This site on a sterol-binding protein from Sulfuriferula sp. AH1 posed the problem of covering a largely helical surface where flexible methionines and aromatic rings lay beside charged lysines. The binder was a 64-residue helical miniprotein. All structures and binding outcomes here were predicted by computation, and none was measured.

Target sequence: MKSLTLFSGLMLSAFAGTATAAPVLMSAEWAAQACEAFNKNPKLTDGLGGKWIGNNKGRGYKVIHLYRSDCENSPQVEMRISDKNGKALCTYGGKIEMAKLDSGADYLMYATTEKWHEMGAGEYGPMKAMMFGRLQFQGPKWEAMSVMTPFEQFLLLAGQVPSTETSCPK

Starting binder sequence: DNEEAIRELKKNLRKWARELYEEGHIDEKAYRRLMELADKGEMEKWWDTALEAREENKKRKARQ

Predicted starting complex, target first:
Amino acid sequence: MKSLTLFSGLMLSAFAGTATAAPVLMSAEWAAQACEAFNKNPKLTDGLGGKWIGNNKGRGYKVIHLYRSDCENSPQVEMRISDKNGKALCTYGGKIEMAKLDSGADYLMYATTEKWHEMGAGEYGPMKAMMFGRLQFQGPKWEAMSVMTPFEQFLLLAGQVPSTETSCPK
Amino acid sequence: DNEEAIRELKKNLRKWARELYEEGHIDEKAYRRLMELADKGEMEKWWDTALEAREENKKRKARQ
């Protein structure tokens, strides 16, 4: 009887399809998944490698804080990008742990939900996003300018990581 | 709407040029050129000019 092999295949598909619900955009859970997605993209891990990740004030990492500016009273989230043998690897995504940002090495990025959606969909890149005021950005300006291609890949995480946008992070 | 977008663009190009200069990434000549391009709303030329100016400034400082 061939029925056992058929049900085994269905069981594997069912388990793969029952993953947890998509996180709220810019929640701690979203940041954890964005951190994992970051590490799977060579355009991020190699493209932010070398000089960009090396400018870390001797800490071995850089900190990025993110939030949706139309979500009042929502906490910000953190992604920590570490220098691992010259590659930029995300080693933490979640709630803020590094509350104080170094203005010479670290980044704060915020936009409305609508603008995060547009950037995540690739409707425009980081240069237009920043210069037209769609992405609010604090951090070393020249450094950011020198890595526009990986920066675009970073913004695309908002569309590549499955999320819900109808509620604000808690 | 289009006029507001252009005003925002020029404002940000001026702000970034000022910050690049104040932080020592570009010299005064490049700063003045970027301010001229910002006033014209020439985002693409502004961007290319800033990249070239920073590289030239970095090379000059490395030889000192």

The binder's first helix lay along target M131, F132 and K141, while its third faced M127, W142 and M145. Each step was compared with the baseline, the best design up to that point.

## Step 1: L51Y

Bearing the L51Y replacement, the binder was predicted to bind less strongly. L51, in the third helix, had rested against target W142. The variant could not be placed reliably on the target, perhaps because a rigid, polar-tipped ring fitted poorly there. The starting design remained the baseline.

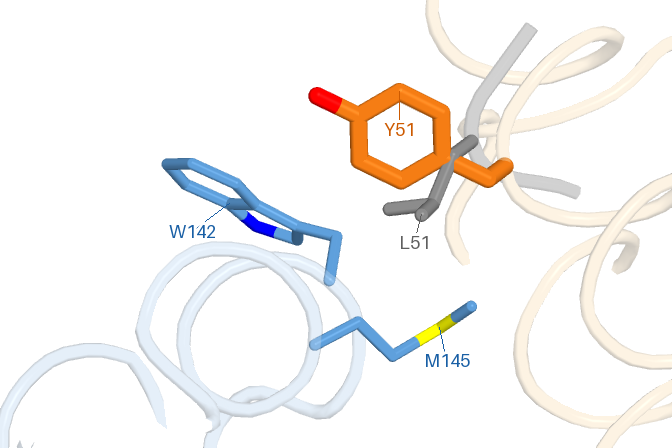
L51Y near target W142 and M145, with the old side chain gray, the new one orange and target residues blue. In every panel, a dashed line is a polar contact in that particular model; a bond that most other predictions lack is treated as absent in the text.

## Step 2: M43Y

For M43Y, the predicted change in binding was a decrease. Binder M43, also in the third helix, had nestled among target M127, K128, M131 and F132. Tyrosine left the binding geometry uncertain, suggesting that its ring could not adapt to this patch as methionine had. It was not kept.

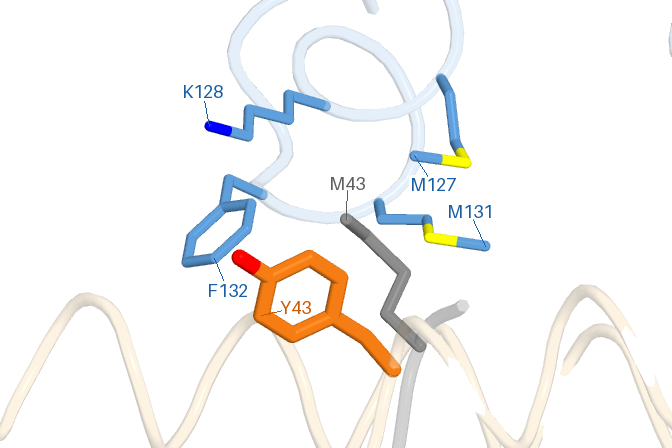
M43Y with target M127, K128, M131 and F132.

## Step 3: E19Y

With E19Y in place, modelled binding fell. E19, in the binder's first helix, had lain against target K141 and formed a salt bridge with it. Neutral tyrosine could not supply that charge pairing, which may explain why no dependable complex emerged. E19 was retained.

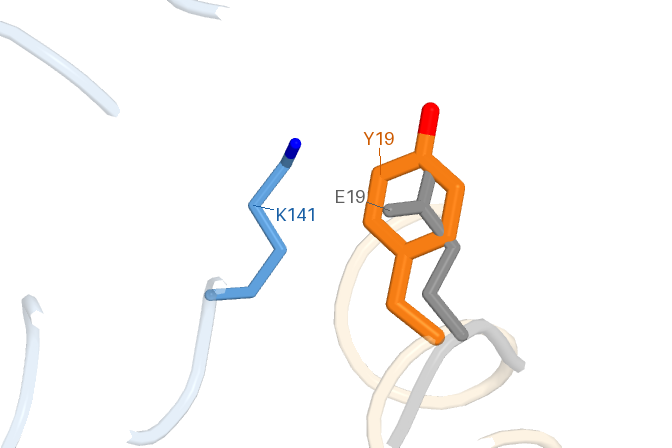
E19Y beside target K141.

## Step 4: W16R and R54E

W16R and R54E together sent predicted binding sharply downward. Binder W16 had contacted target M130, M131, F137, K141 and M145, and binder R54 had leaned on W142. The variant had no trustworthy placement. Burying a charge among nonpolar groups and reversing a charge beside an aromatic ring could both be costly, but their effects were not separable. Both were discarded.

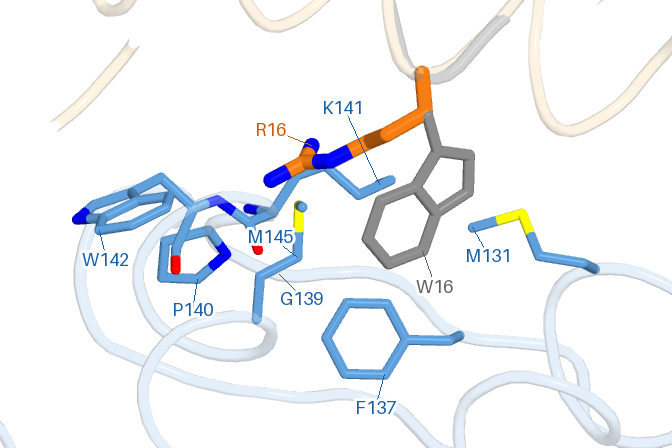
W16R with target M131, F137, K141 and M145, the variant laid onto the earlier design's pose.

## Step 5: N12Y and L20M

The variant with N12Y and L20M was expected to bind worse. Binder N12 had touched target M131 and hydrogen-bonded to its backbone, while binder L20 had met K141, W142 and M145. The new contacts could not be established. Losing the small amide was a plausible cause, although the more flexible methionine may have contributed. The baseline stood.

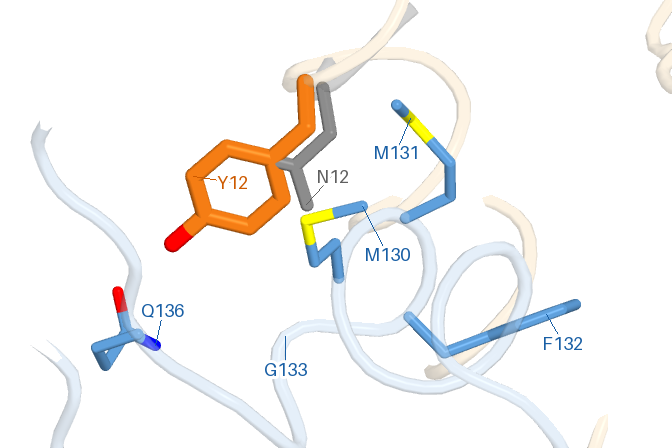
N12Y near target M130, M131 and F132, the variant laid onto the earlier design's pose.

## Step 6: M43F

In this binder, M43F greatly reduced predicted binding and was rejected. The methionine's fit against target M127, K128, M131 and F132 gave way to an unresolved arrangement. Since phenylalanine lacks tyrosine's hydroxyl, the shared aromatic ring was the likelier difficulty in both variants.

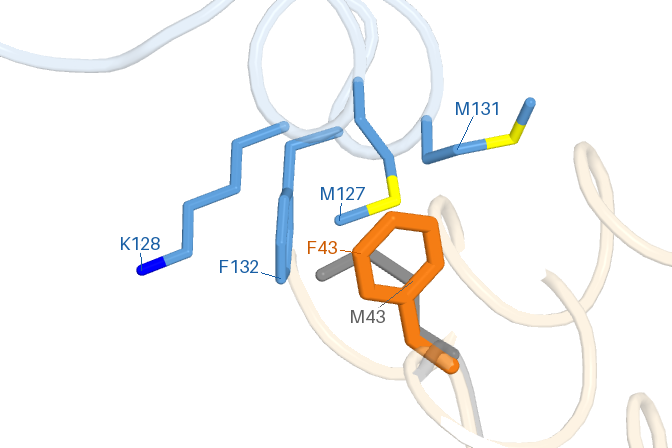
M43F among target M127, K128, M131 and F132, the variant laid onto the earlier design's pose.

## Step 7: E19V and R54K

Bearing E19V and R54K, the binder was computed to bind less strongly, and neither was adopted. Valine removed the charge that had paired with target K141, whereas lysine preserved the positive charge beside target W142. With the complex poorly defined, the missing salt bridge was only a suspect, though one consistent with step 3.

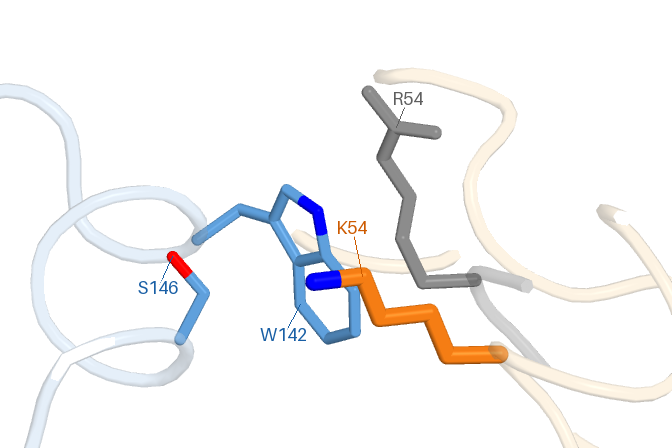
R54K near target W142 and S146.

## Step 8: L20I and R54K

For L20I with R54K, predicted binding showed essentially no change. Where leucine had sat against target K141, W142 and M145, isoleucine only grazed K141 and W142, and binder L51 also lost touch with W142. K54 kept the W142 contact and added a hydrogen bond to target S146, so gains and losses may have cancelled. Lysine's acceptability here pointed further toward E19V in step 7. The baseline was unchanged.

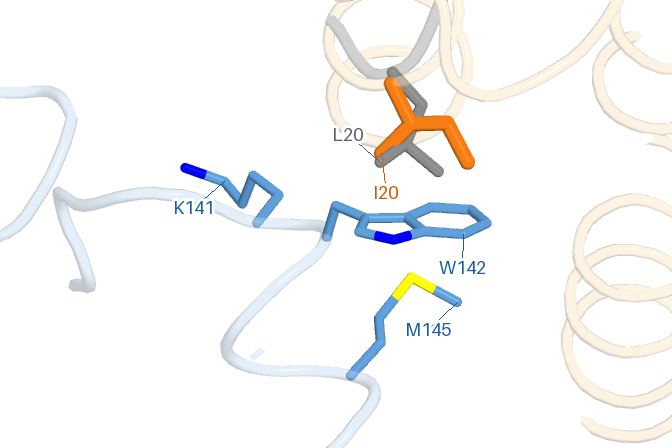
L20I with target K141, W142 and M145.

## Step 9: E8R

With E8R in place, predicted binding dropped. E8, in the binder's first helix, had lain against target F132 and loop residue G133. The arginine variant could not be positioned with assurance and was set aside. E8 had formed no salt bridge, so the contacts did not explain the cost of reversing its charge.

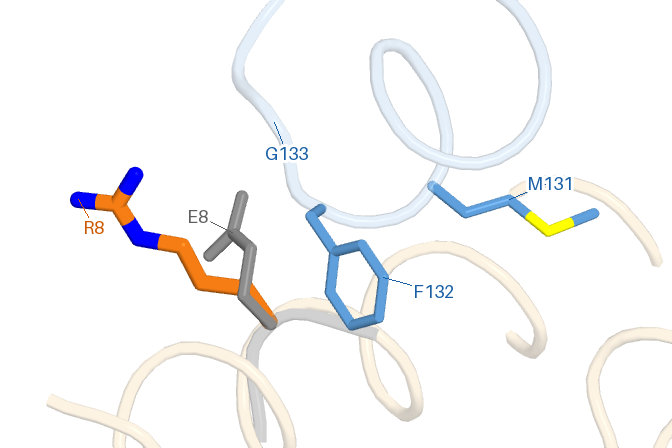
E8R near target M131, F132 and G133.

## Step 10: A5H and E8R

Combining A5H with E8R moved modelled binding downward. Binder A5 had touched target F132, alongside E8, and the variant's position was again uncertain. Histidine did not rescue E8R, but its own effect remained unknown. Neither was carried forward.

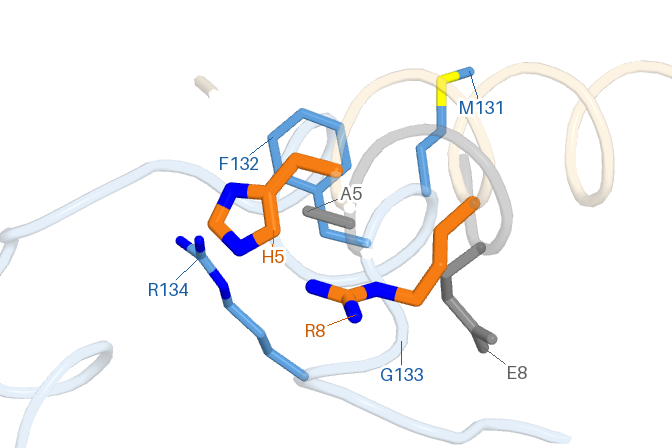
A5H and E8R beside target F132, G133 and R134.

## Step 11: M43L

The M43L variant was predicted to bind better and became the baseline. Leucine contacted target M127 and M131, whereas methionine had also reached K128 and F132, so broader contact was not the explanation. A compact aliphatic side chain probably fitted the target methionines without the bulk of a ring, and with less flexibility to lose on binding.

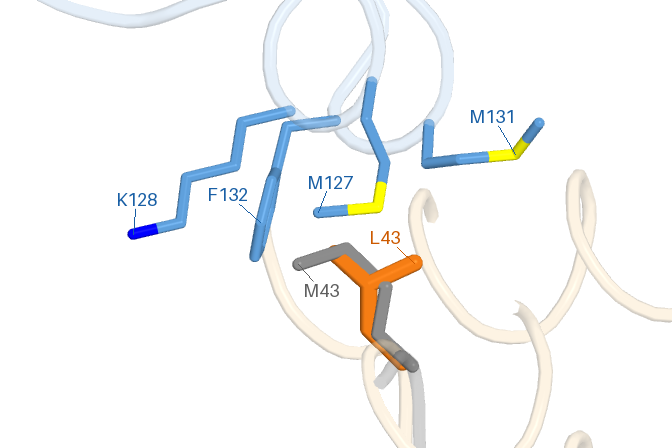
M43L with target M127, K128, M131 and F132.

## Step 12: W16M

In the L43 binder, W16M severely reduced predicted binding. The indole in the first helix had spanned target M130, M131, F137, K141 and M145, and without it no credible complex was obtained. Methionine was nonpolar too, so the position apparently needed tryptophan's broad, flat surface, which arginine had also lacked in step 4. W16 stayed.

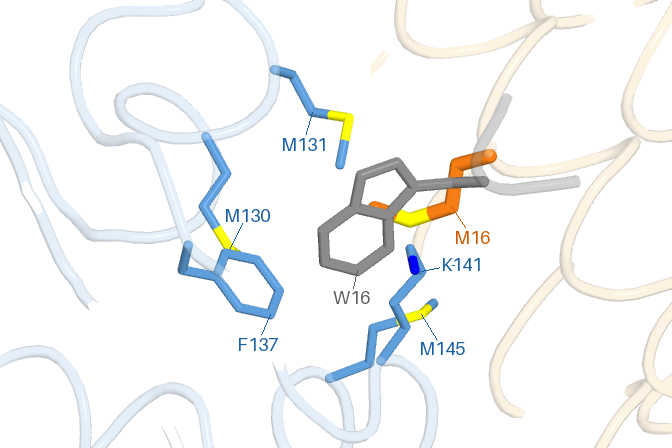
W16M among target M130, M131, F137, K141 and M145.

## Step 13: A5S and K15R

Bearing A5S and K15R, the binder was predicted to bind more strongly, and both joined M43L in the baseline. Serine only brushed target F132, as alanine had in the preceding baseline. K15 had made no persistent contact, while R15 approached target K141, a like charge. Binder D1 newly rested on F132, which may have helped, but the contacts did not clearly explain the gain, and neither replacement could be credited alone.

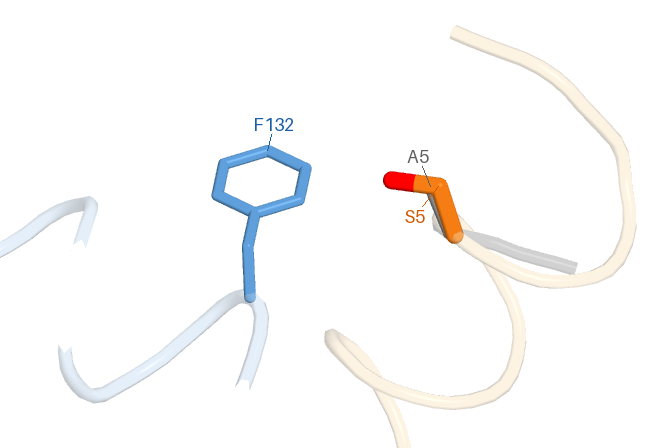
A5S beside target F132.

## Step 14: R54I

For R54I, the predicted change in binding was a large decrease, and R54 was retained. Isoleucine, like arginine, touched target W142, so contact alone did not account for the difference. A long, positively charged side chain can interact favorably with an indole face, an ability shared by the lysine of step 8 but not by isoleucine. The branched isoleucine may also have suited the third helix less well.

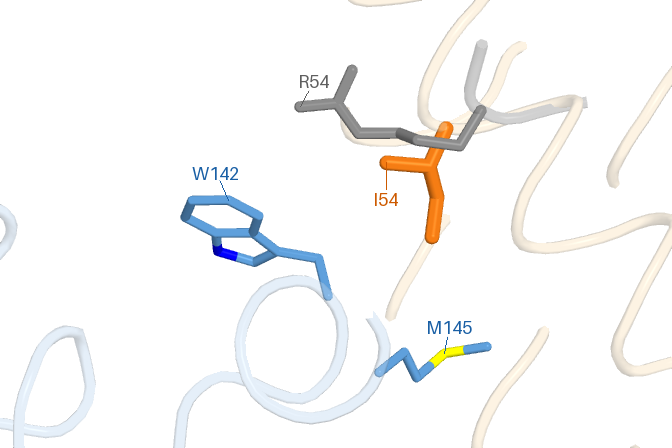
R54I near target W142 and M145.

## Step 15: R7A and R54I

With R7A and R54I in place, modelled binding fell steeply. Binder position 7 had no lasting target contact as either residue. Position 54 moved from target W142 to M131 and F132, while binder D1 left F132 and binder L20 left W142, suggesting that the whole binder had shifted. R54I alone had already caused a large loss, so R7A could not be judged. Both were dropped.

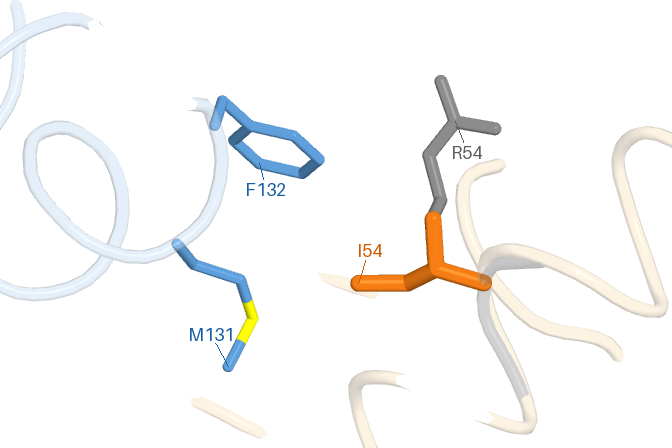
R54I with target M131 and F132, the old binder laid onto the new pose.

## Step 16: R33E

R33E shifted predicted binding downward and was not kept. This position, in the binder's second helix, did not consistently touch the target before or after. The contacts offered no explanation, although the reversal could have altered the binder's internal salt bridges or overall charge.

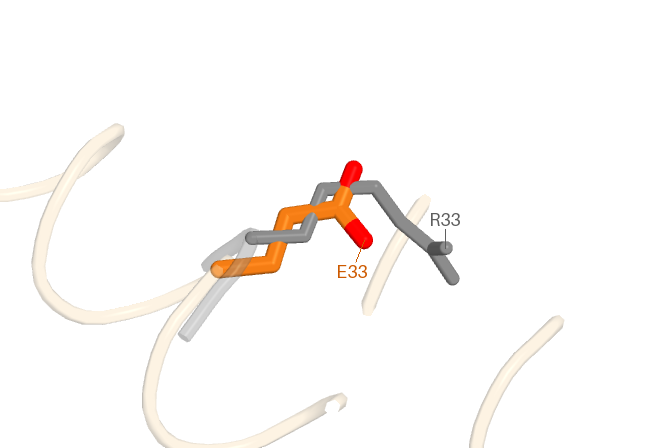
R33E, with no target residue close enough to be drawn.

## What the predictions favored

The best design overall came from step 13 and carried A5S, K15R and M43L. It was predicted to bind far better than the starting design, with a confidently modelled interface.

Final binder sequence: DNEESIRELKKNLRRWARELYEEGHIDEKAYRRLMELADKGELEKWWDTALEAREENKKRKARQ

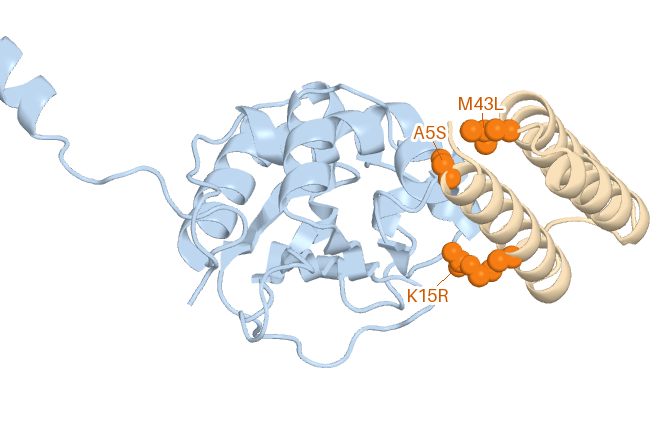
The final complex, with the target pale blue, the binder pale orange and side chains that differ from the start shown as orange spheres.

The predictions favored nonpolar coverage of the target's methionines: tryptophan at binder position 16 against M130, M131, F137 and M145, and leucine at 43 against M127 and M131. Binder L9, L13 and W47 completed this surface, and H25 joined L20 against target W142, although L9, L13, H25 and W47 were never varied. Among polar residues, the models favored E19 opposite target K141 and a long cationic side chain at 54 beside W142. They were also consistent with keeping N12 for its hydrogen bond to the M131 backbone. S5 and R15 were supported only as a pair.

For predicted binding, the changes to avoid were aromatic rings at binder position 43, tyrosine at 51, loss of the indole at 16 or the acid at 19, isoleucine at 54, and charge reversal at 8 or 33.